# A nanobody against a bacterial N-acetyltransferase

The target was a bacterial N-acetyltransferase, or possibly one domain of it. Its site combined part of a helix, strand residues and several loops. All structures and binding outcomes here were computed predictions, and none was measured experimentally.

Target sequence: MSLKYDSDLARVDWRRLSDIFALVGWGYRFPSDIEASFGKSSFVRFAYSDGVLVGFGRTVDDGKYYASIVDLIVHPEFQGKGIGSSILAYLKDALDGYIFTTLTTAVGKGSFYEQQGWKKQTTGYIWPRSAQQEKNNT

Starting nanobody: QVQLVESGGGLVRTGGSLRLSCAASGSSLDVGYMKWYRQAPGLQREWIATINFTGFTAYASSVEGRFTGSRENEETVYLYLNNLEPEDTAVYYCEVFNSSTRRSYWGQGTQVTVSS

Predicted starting complex, target first:
Amino acid sequence: MSLKYDSDLARVDWRRLSDIFALVGWGYRFPSDIEASFGKSSFVRFAYSDGVLVGFGRTVDDGKYYASIVDLIVHPEFQGKGIGSSILAYLKDALDGYIFTTLTTAVGKGSFYEQQGWKKQTTGYIWPRSAQQEKNNT
Amino acid sequence: QVQLVESGGGLVRTGGSLRLSCAASGSSLDVGYMKWYRQAPGLQREWIATINFTGFTAYASSVEGRFTGSRENEETVYLYLNNLEPEDTAVYYCEVFNSSTRRSYWGQGTQVTVSS
Repeated sequence: MSLKYDSDLARVDWRRLSDIFALVGWGYRFPSDIEASFGKSSFVRFAYSDGVLVGFGRTVDDGKYYASIVDLIVHPEFQGKGIGSSILAYLKDALDGYIFTTLTTAVGKGSFYEQQGWKKQTTGYIWPRSAQQEKNNT
Repeated sequence: QVQLVESGGGLVRTGGSLRLSCAASGSSLDVGYMKWYRQAPGLQREWIATINFTGFTAYASSVEGRFTGSRENEETVYLYLNNLEPEDTAVYYCEVFNSSTRRSYWGQGTQVTVSS
């Protein structure tokens, strides 16, 4: 297995990203909508295994003050290989100097972030969009 | 108003090097990031580098290892172009993002021509 990381948007297989979103249970997103959202991020990171996209993440940020790390996903068959932590570290380093950087974990994934020095935020609030989202985050 | 001036382009042989600069000026400037793009004749504009306000850099794969961005100060960045190839021939543009207004500004571009 040959892992390669880059931040190049020009050659991304956006249909494959759409398939990965669906595979991990995040629902269908049009490839063009995914491409547009990644294009708005100040920083993005992609992981390729033998030339095939297997992981990704991006920032939602204002360029200087506040940021979140979102869409941090590794294809299930490639999890447990340090890919997620490599992408997370890259994005965290790119956001160094911002006043405030946050993220929201999937249920039960907090230890992944805590092991990398992230702290659970006790002052976060959510405006839930569904009963399931409220149950998972409150 | 925010104004942006690119400079440092020119004619260079294959394998040569250039330093481009991008200088932003104006009142109420709150620089978030500065980005470099290029556009070859007949092609779409291509992102090549980002330099954020702390000096962190990101690169397109086509230039990584050959081009280096750096921040001189809040308003000025450089792009060092090394080991240039004819495929690098393009007009190079800089974008500055003003974080307080959430607006981008562009320069007029500087021509880089790489001869074989």

Numbering runs sequentially along each chain, without an antibody scheme. Initially, the binder's CDR2 lay against target F43, the helix from Y90 to A94 and the following loop. CDR1 and CDR3 met the target's D62–Y65 loop, while the framework reached target S7 and D8.

## Trial 1: N52→Y

N52 in CDR2 rested on target F43 and hydrogen-bonded to the backbone of target A94. With N52→Y, predicted binding came out far weaker than for the starting design. No reliable pose emerged, probably because the bulky ring could neither fit nor reproduce that bond.

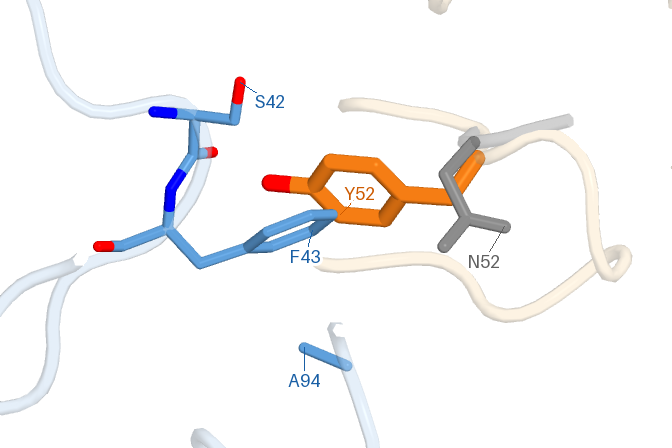
N52→Y overlaid on the earlier pose, with the old side chain gray, the new one orange and target S42, F43 and A94 blue. The close-ups each come from a single predicted structure, whose polar contacts are dashed; the description keeps to bonds found in a majority of the models.

## Trial 2: R102→L

R102 in CDR3 only grazed target D62. The binder bearing R102→L was predicted to engage the target more tightly than the starting design, and the mutation was carried forward. Leucine packed against D62, and binder D30 gained packing on target K64. Fit apparently mattered more here than an opposite charge that had formed no salt bridge.

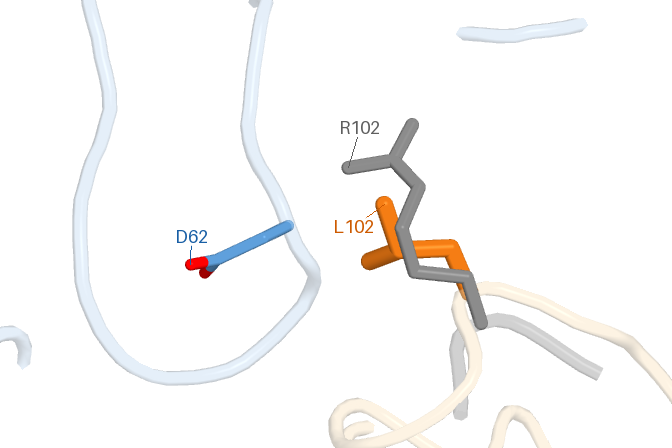
R102→L beside target D62.

## Trial 3: F53→N, F56→L and L102→V

In CDR2, F53 contacted target K64, G97 and Y98, and F56 covered target F43, Y90, D93 and A94. Binder L102 met target D62. The variant was dropped, with far worse predicted binding than the best design so far. It could not be placed reliably. Losing two aromatic rings was a plausible cause, though no mutation was isolated.

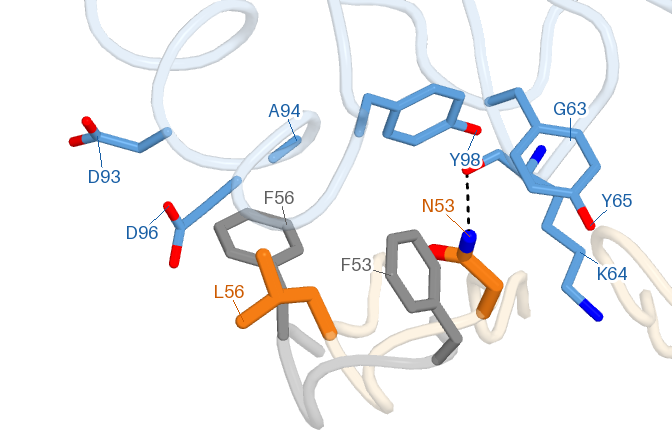
F53→N and F56→L among target residues including K64, D93, A94 and Y98.

## Trial 4: S28→G

S28 in CDR1 had no stable target contact. With S28→G, predicted binding came out about equal to the best design so far, and serine stayed. Glycine made no lasting contact either, suggesting that this position contributed little.

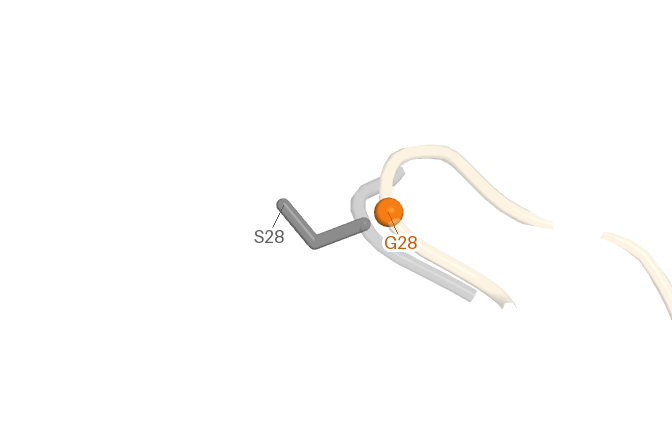
S28→G, with no target residue close enough to draw.

## Trial 5: D30→N, N52→M and L102→A

D30 in CDR1 lay against target K64 and Y65, forming a salt bridge and a hydrogen bond respectively. Binder N52 held target F43 and A94, and binder L102 met target D62. The binder bearing all three mutations was modelled as engaging far less tightly than the best design so far. It lacked a dependable pose, perhaps from losing both a charge pair and a bond to the backbone, but the effects could not be separated.

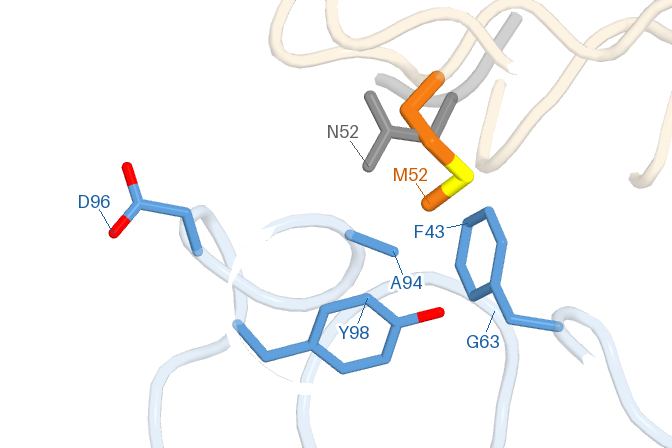
N52→M with target F43, G63, A94, D96 and Y98.

## Trial 6: V31→E

V31 in CDR1 brushed target K64. The V31→E variant was rejected, with far worse predicted binding. No convincing pose formed despite the nearby lysine. A second acid beside binder D30 may have been costly to accommodate.

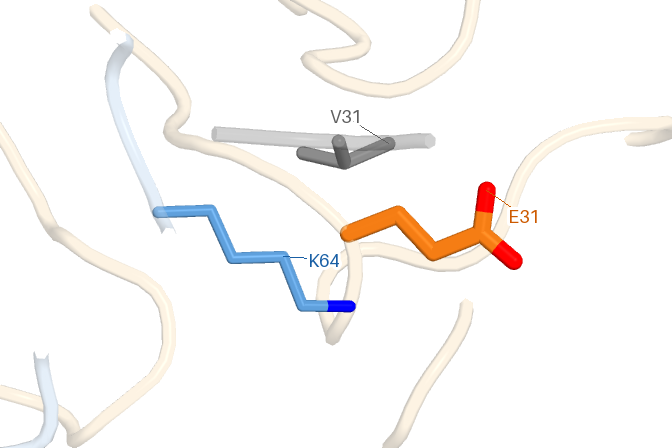
V31→E near target K64.

## Trial 7: V31→L, G32→A and A58→G

Binder V31 lightly touched target K64, binder G32 skimmed target G63 and K64, and A58 in CDR2 grazed target Y90. With these mutations, computed binding came out far weaker than for the best design so far. The binder's placement became uncertain. Added bulk in CDR1 or a looser CDR2 could have been responsible.

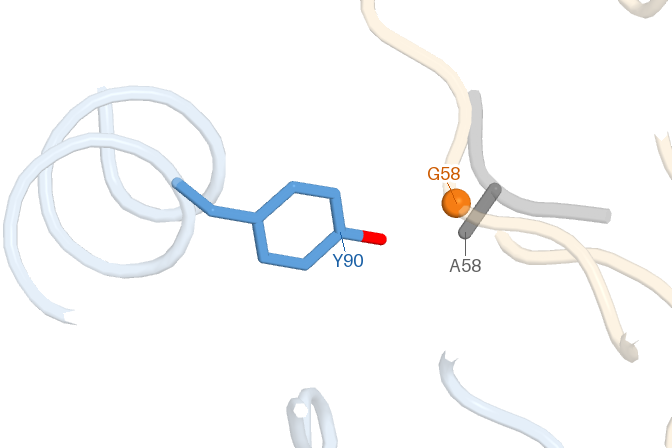
A58→G near target Y90.

## Trial 8: N98→D

N98 in CDR3 made no persistent target contact. The binder bearing N98→D was expected to engage about as tightly as the best design so far and was not adopted. Aspartate also found no steady partner, which probably explained the indifference.

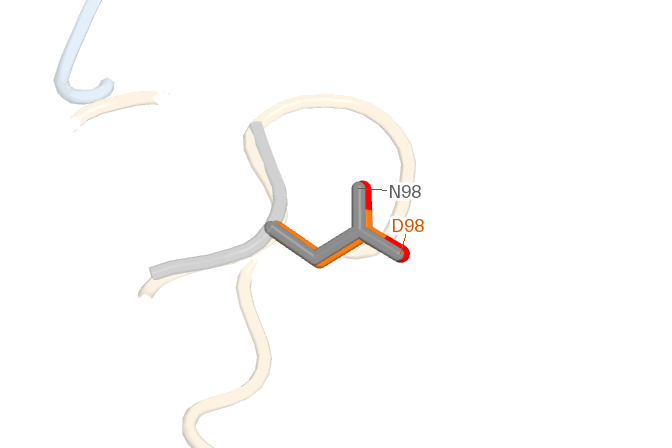
N98→D, with no target residue within drawing range.

## Trial 9: K35→A, F56→Y and F97→L

K35 in CDR1 just reached target S41 and S42, binder F56 spanned target F43 and the helix, and F97 in CDR3 lay on target D62 and G63. This variant was set aside for worse predicted binding. Alanine had no stable contact, tyrosine kept only target F43 and A94, and leucine scarcely reached the loop. Binder D30 also lost packing on target K64. Reduced packing was the likely cause, with no single mutation to blame.

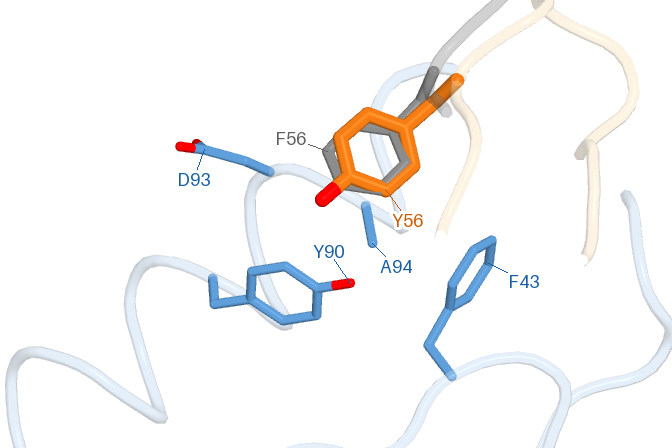
F56→Y with target F43, Y90, D93 and A94.

## Trial 10: S99→T

S99 in CDR3 hydrogen-bonded to the backbone of target D62 and leaned on target Y65. With S99→T, predicted binding came out far weaker than for the best design so far. Threonine lost both contacts and met target K64 instead. Binder V31 gained a backbone hydrogen bond to that lysine, but binder Y33 and L102 lost their packing on target S42 and D62 respectively. The extra methyl group seemingly disturbed a close fit.

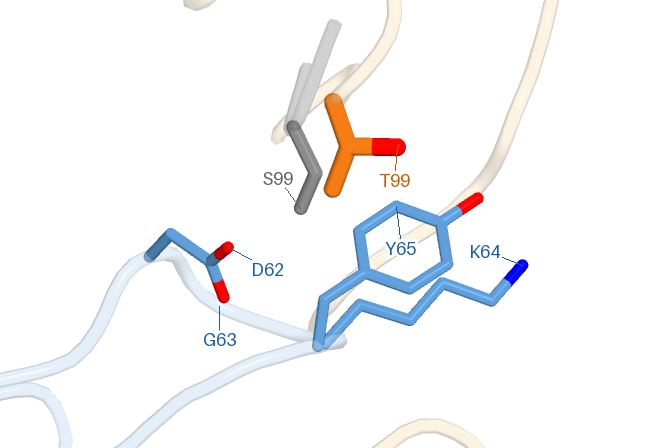
S99→T beside target D62, G63, K64 and Y65.

## Trial 11: F97→V

Binder F97 covered target D62 and G63. The binder bearing F97→V was predicted to engage less tightly than the best design so far. Valine made no lasting contact, and binder D30 lost packing on target K64. Glycine leaves the backbone exposed, and a broad ring probably reached that surface where a short side chain could not.

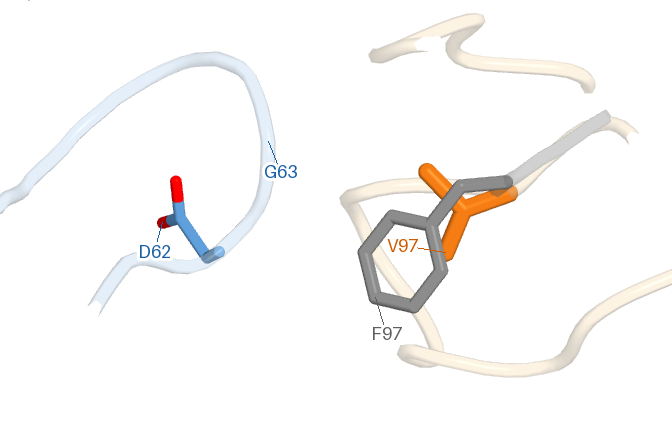
F97→V with target D62 and G63.

## Trial 12: V31→I

Binder V31 made only glancing contact with target K64. The V31→I variant was kept, with better predicted binding, and became the best design so far. Isoleucine still only brushed K64. Framework S61 gained a hydrogen bond to target R11, while binder D30 lost packing on K64. The local contacts did not explain the gain.

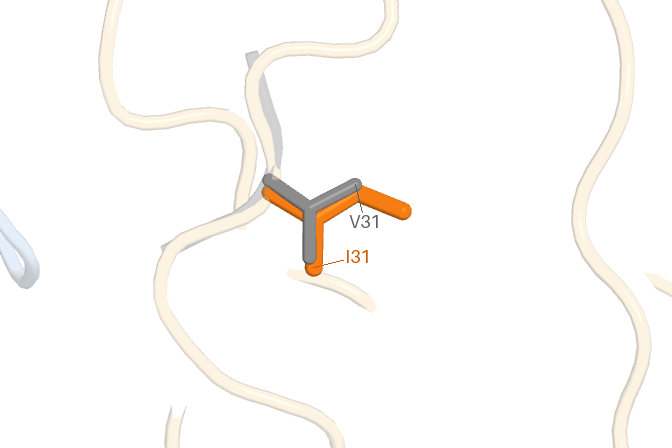
V31→I, with no target residue near enough to show.

## Trial 13: N98→D

Binder N98 still lacked a stable target contact in the I31 design. With N98→D, computed binding came out about equal to the best design so far, and asparagine stayed. Aspartate again had no steady partner. Binder S61 lost its bond to target R11 and binder S99 its packing on target K64, suggesting that neither contact was decisive.

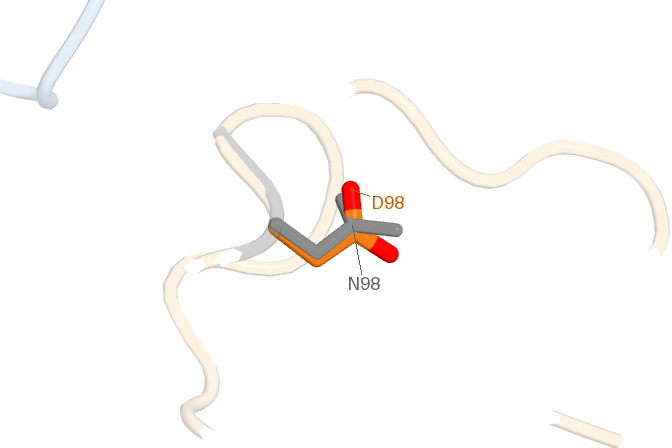
N98→D, with no target residue close enough to appear.

## Trial 14: T54→V

T54 in CDR2 skimmed target D96 and G97. The binder bearing T54→V was predicted to engage far less tightly than the best design so far. Valine touched them just as lightly, but the pose moved. Binder A58 settled onto target F43, while binder S61 lost its bond to target R11 and binder S99 its packing on target K64. Removing the hydroxyl may have changed how CDR2 sat in this background.

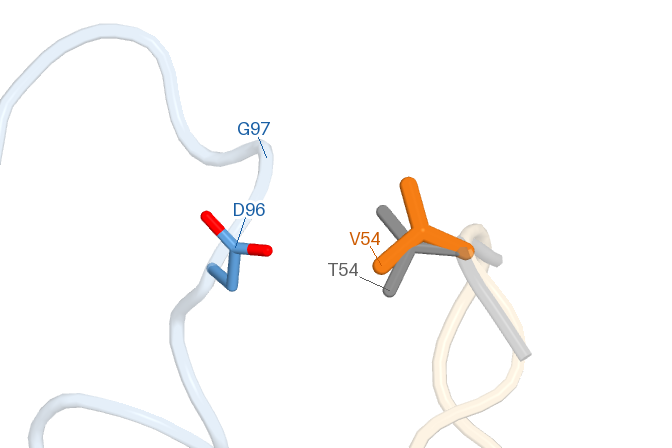
T54→V beside target D96 and G97.

## Trial 15: T54→R

Binder T54 remained in faint contact with target D96 and G97. The T54→R variant was discarded, with far worse predicted binding. It had no trustworthy pose. Although arginine can pair with aspartate, it was probably too large for this spot.

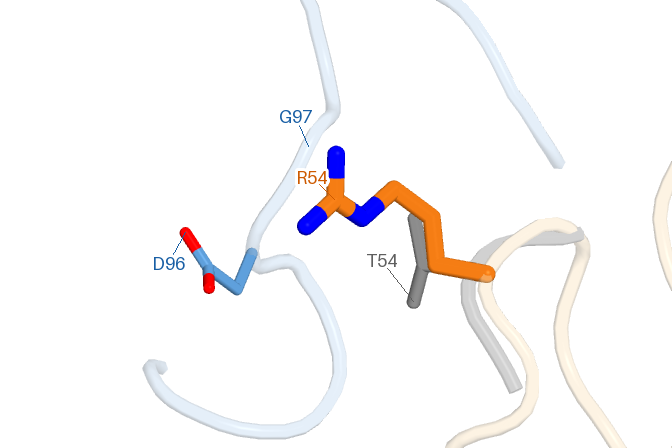
T54→R overlaid on the earlier pose, with target D96 and G97.

## Trial 16: F56→L

Binder F56 sat against target F43, Y90, D93 and A94. With F56→L alone, predicted binding came out far weaker than for the best design so far. No reliable placement remained. Hydrophobicity was apparently insufficient without a ring to span strand and helix.

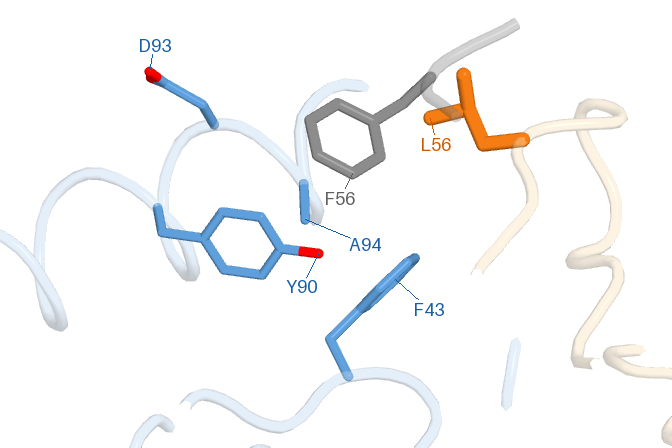
F56→L with target F43, Y90, D93 and A94.

## Trial 17: I31→V, T54→V and T57→V

Binder I31 grazed target K64, binder T54 skimmed target D96 and G97, and T57 in CDR2 had no stable contact. The binder bearing these mutations was predicted to engage more tightly than the best design so far, and all three were kept.

The restored V31 hydrogen-bonded through its backbone to target K64, V54 packed against target D96 and G97, and V57 made no steady contact. Binder N52 added a hydrogen bond to the target D96 backbone, binder A58 met target F43, and binder S61 lost its bond to target R11. Since T54→V alone had fared far worse, its effect seemed to depend on position 31, position 57 or both.

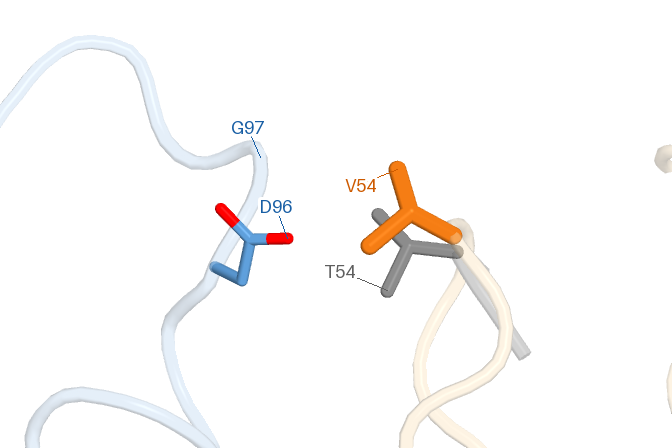
T54→V with target D96 and G97.

## The resulting design

The overall best came from trial 17. It differed from the start by T54→V, T57→V and R102→L, and had far stronger predicted binding and a confidently modelled interface.

Final sequence: QVQLVESGGGLVRTGGSLRLSCAASGSSLDVGYMKWYRQAPGLQREWIATINFVGFVAYASSVEGRFTGSRENEETVYLYLNNLEPEDTAVYYCEVFNSSTLRSYWGQGTQVTVSS

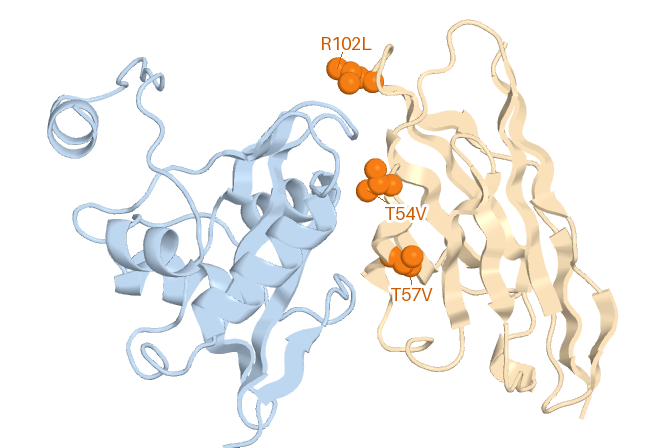
The final complex, with the target pale blue, the binder pale orange and side chains that differ from the start as orange spheres.

## What this target wants from a binder

Around target F43, the helix and the following loop, the predictions favored a CDR2 with phenylalanines at 53 and 56 and a compact N52 bonding to the target backbone. Single mutations supported N52 and F56, whereas F53 was changed only in combination. Valine at 54 was favored only alongside V31 and V57.

At the target's D62–Y65 loop, they favored an aromatic ring at binder position 97, a small hydroxyl side chain at 99 and leucine at 102. In the final model, acidic binder residues D30 and E74 both paired with target K64, and binder Y33 rested on target S42 and G63, though none was tested alone.

The predictions argued against bulk at binder positions 52 and 54, glutamate at 31, branching at 99, and smaller aliphatic replacements for F56 or F97. The mutations tried at 28 and 98 made little difference.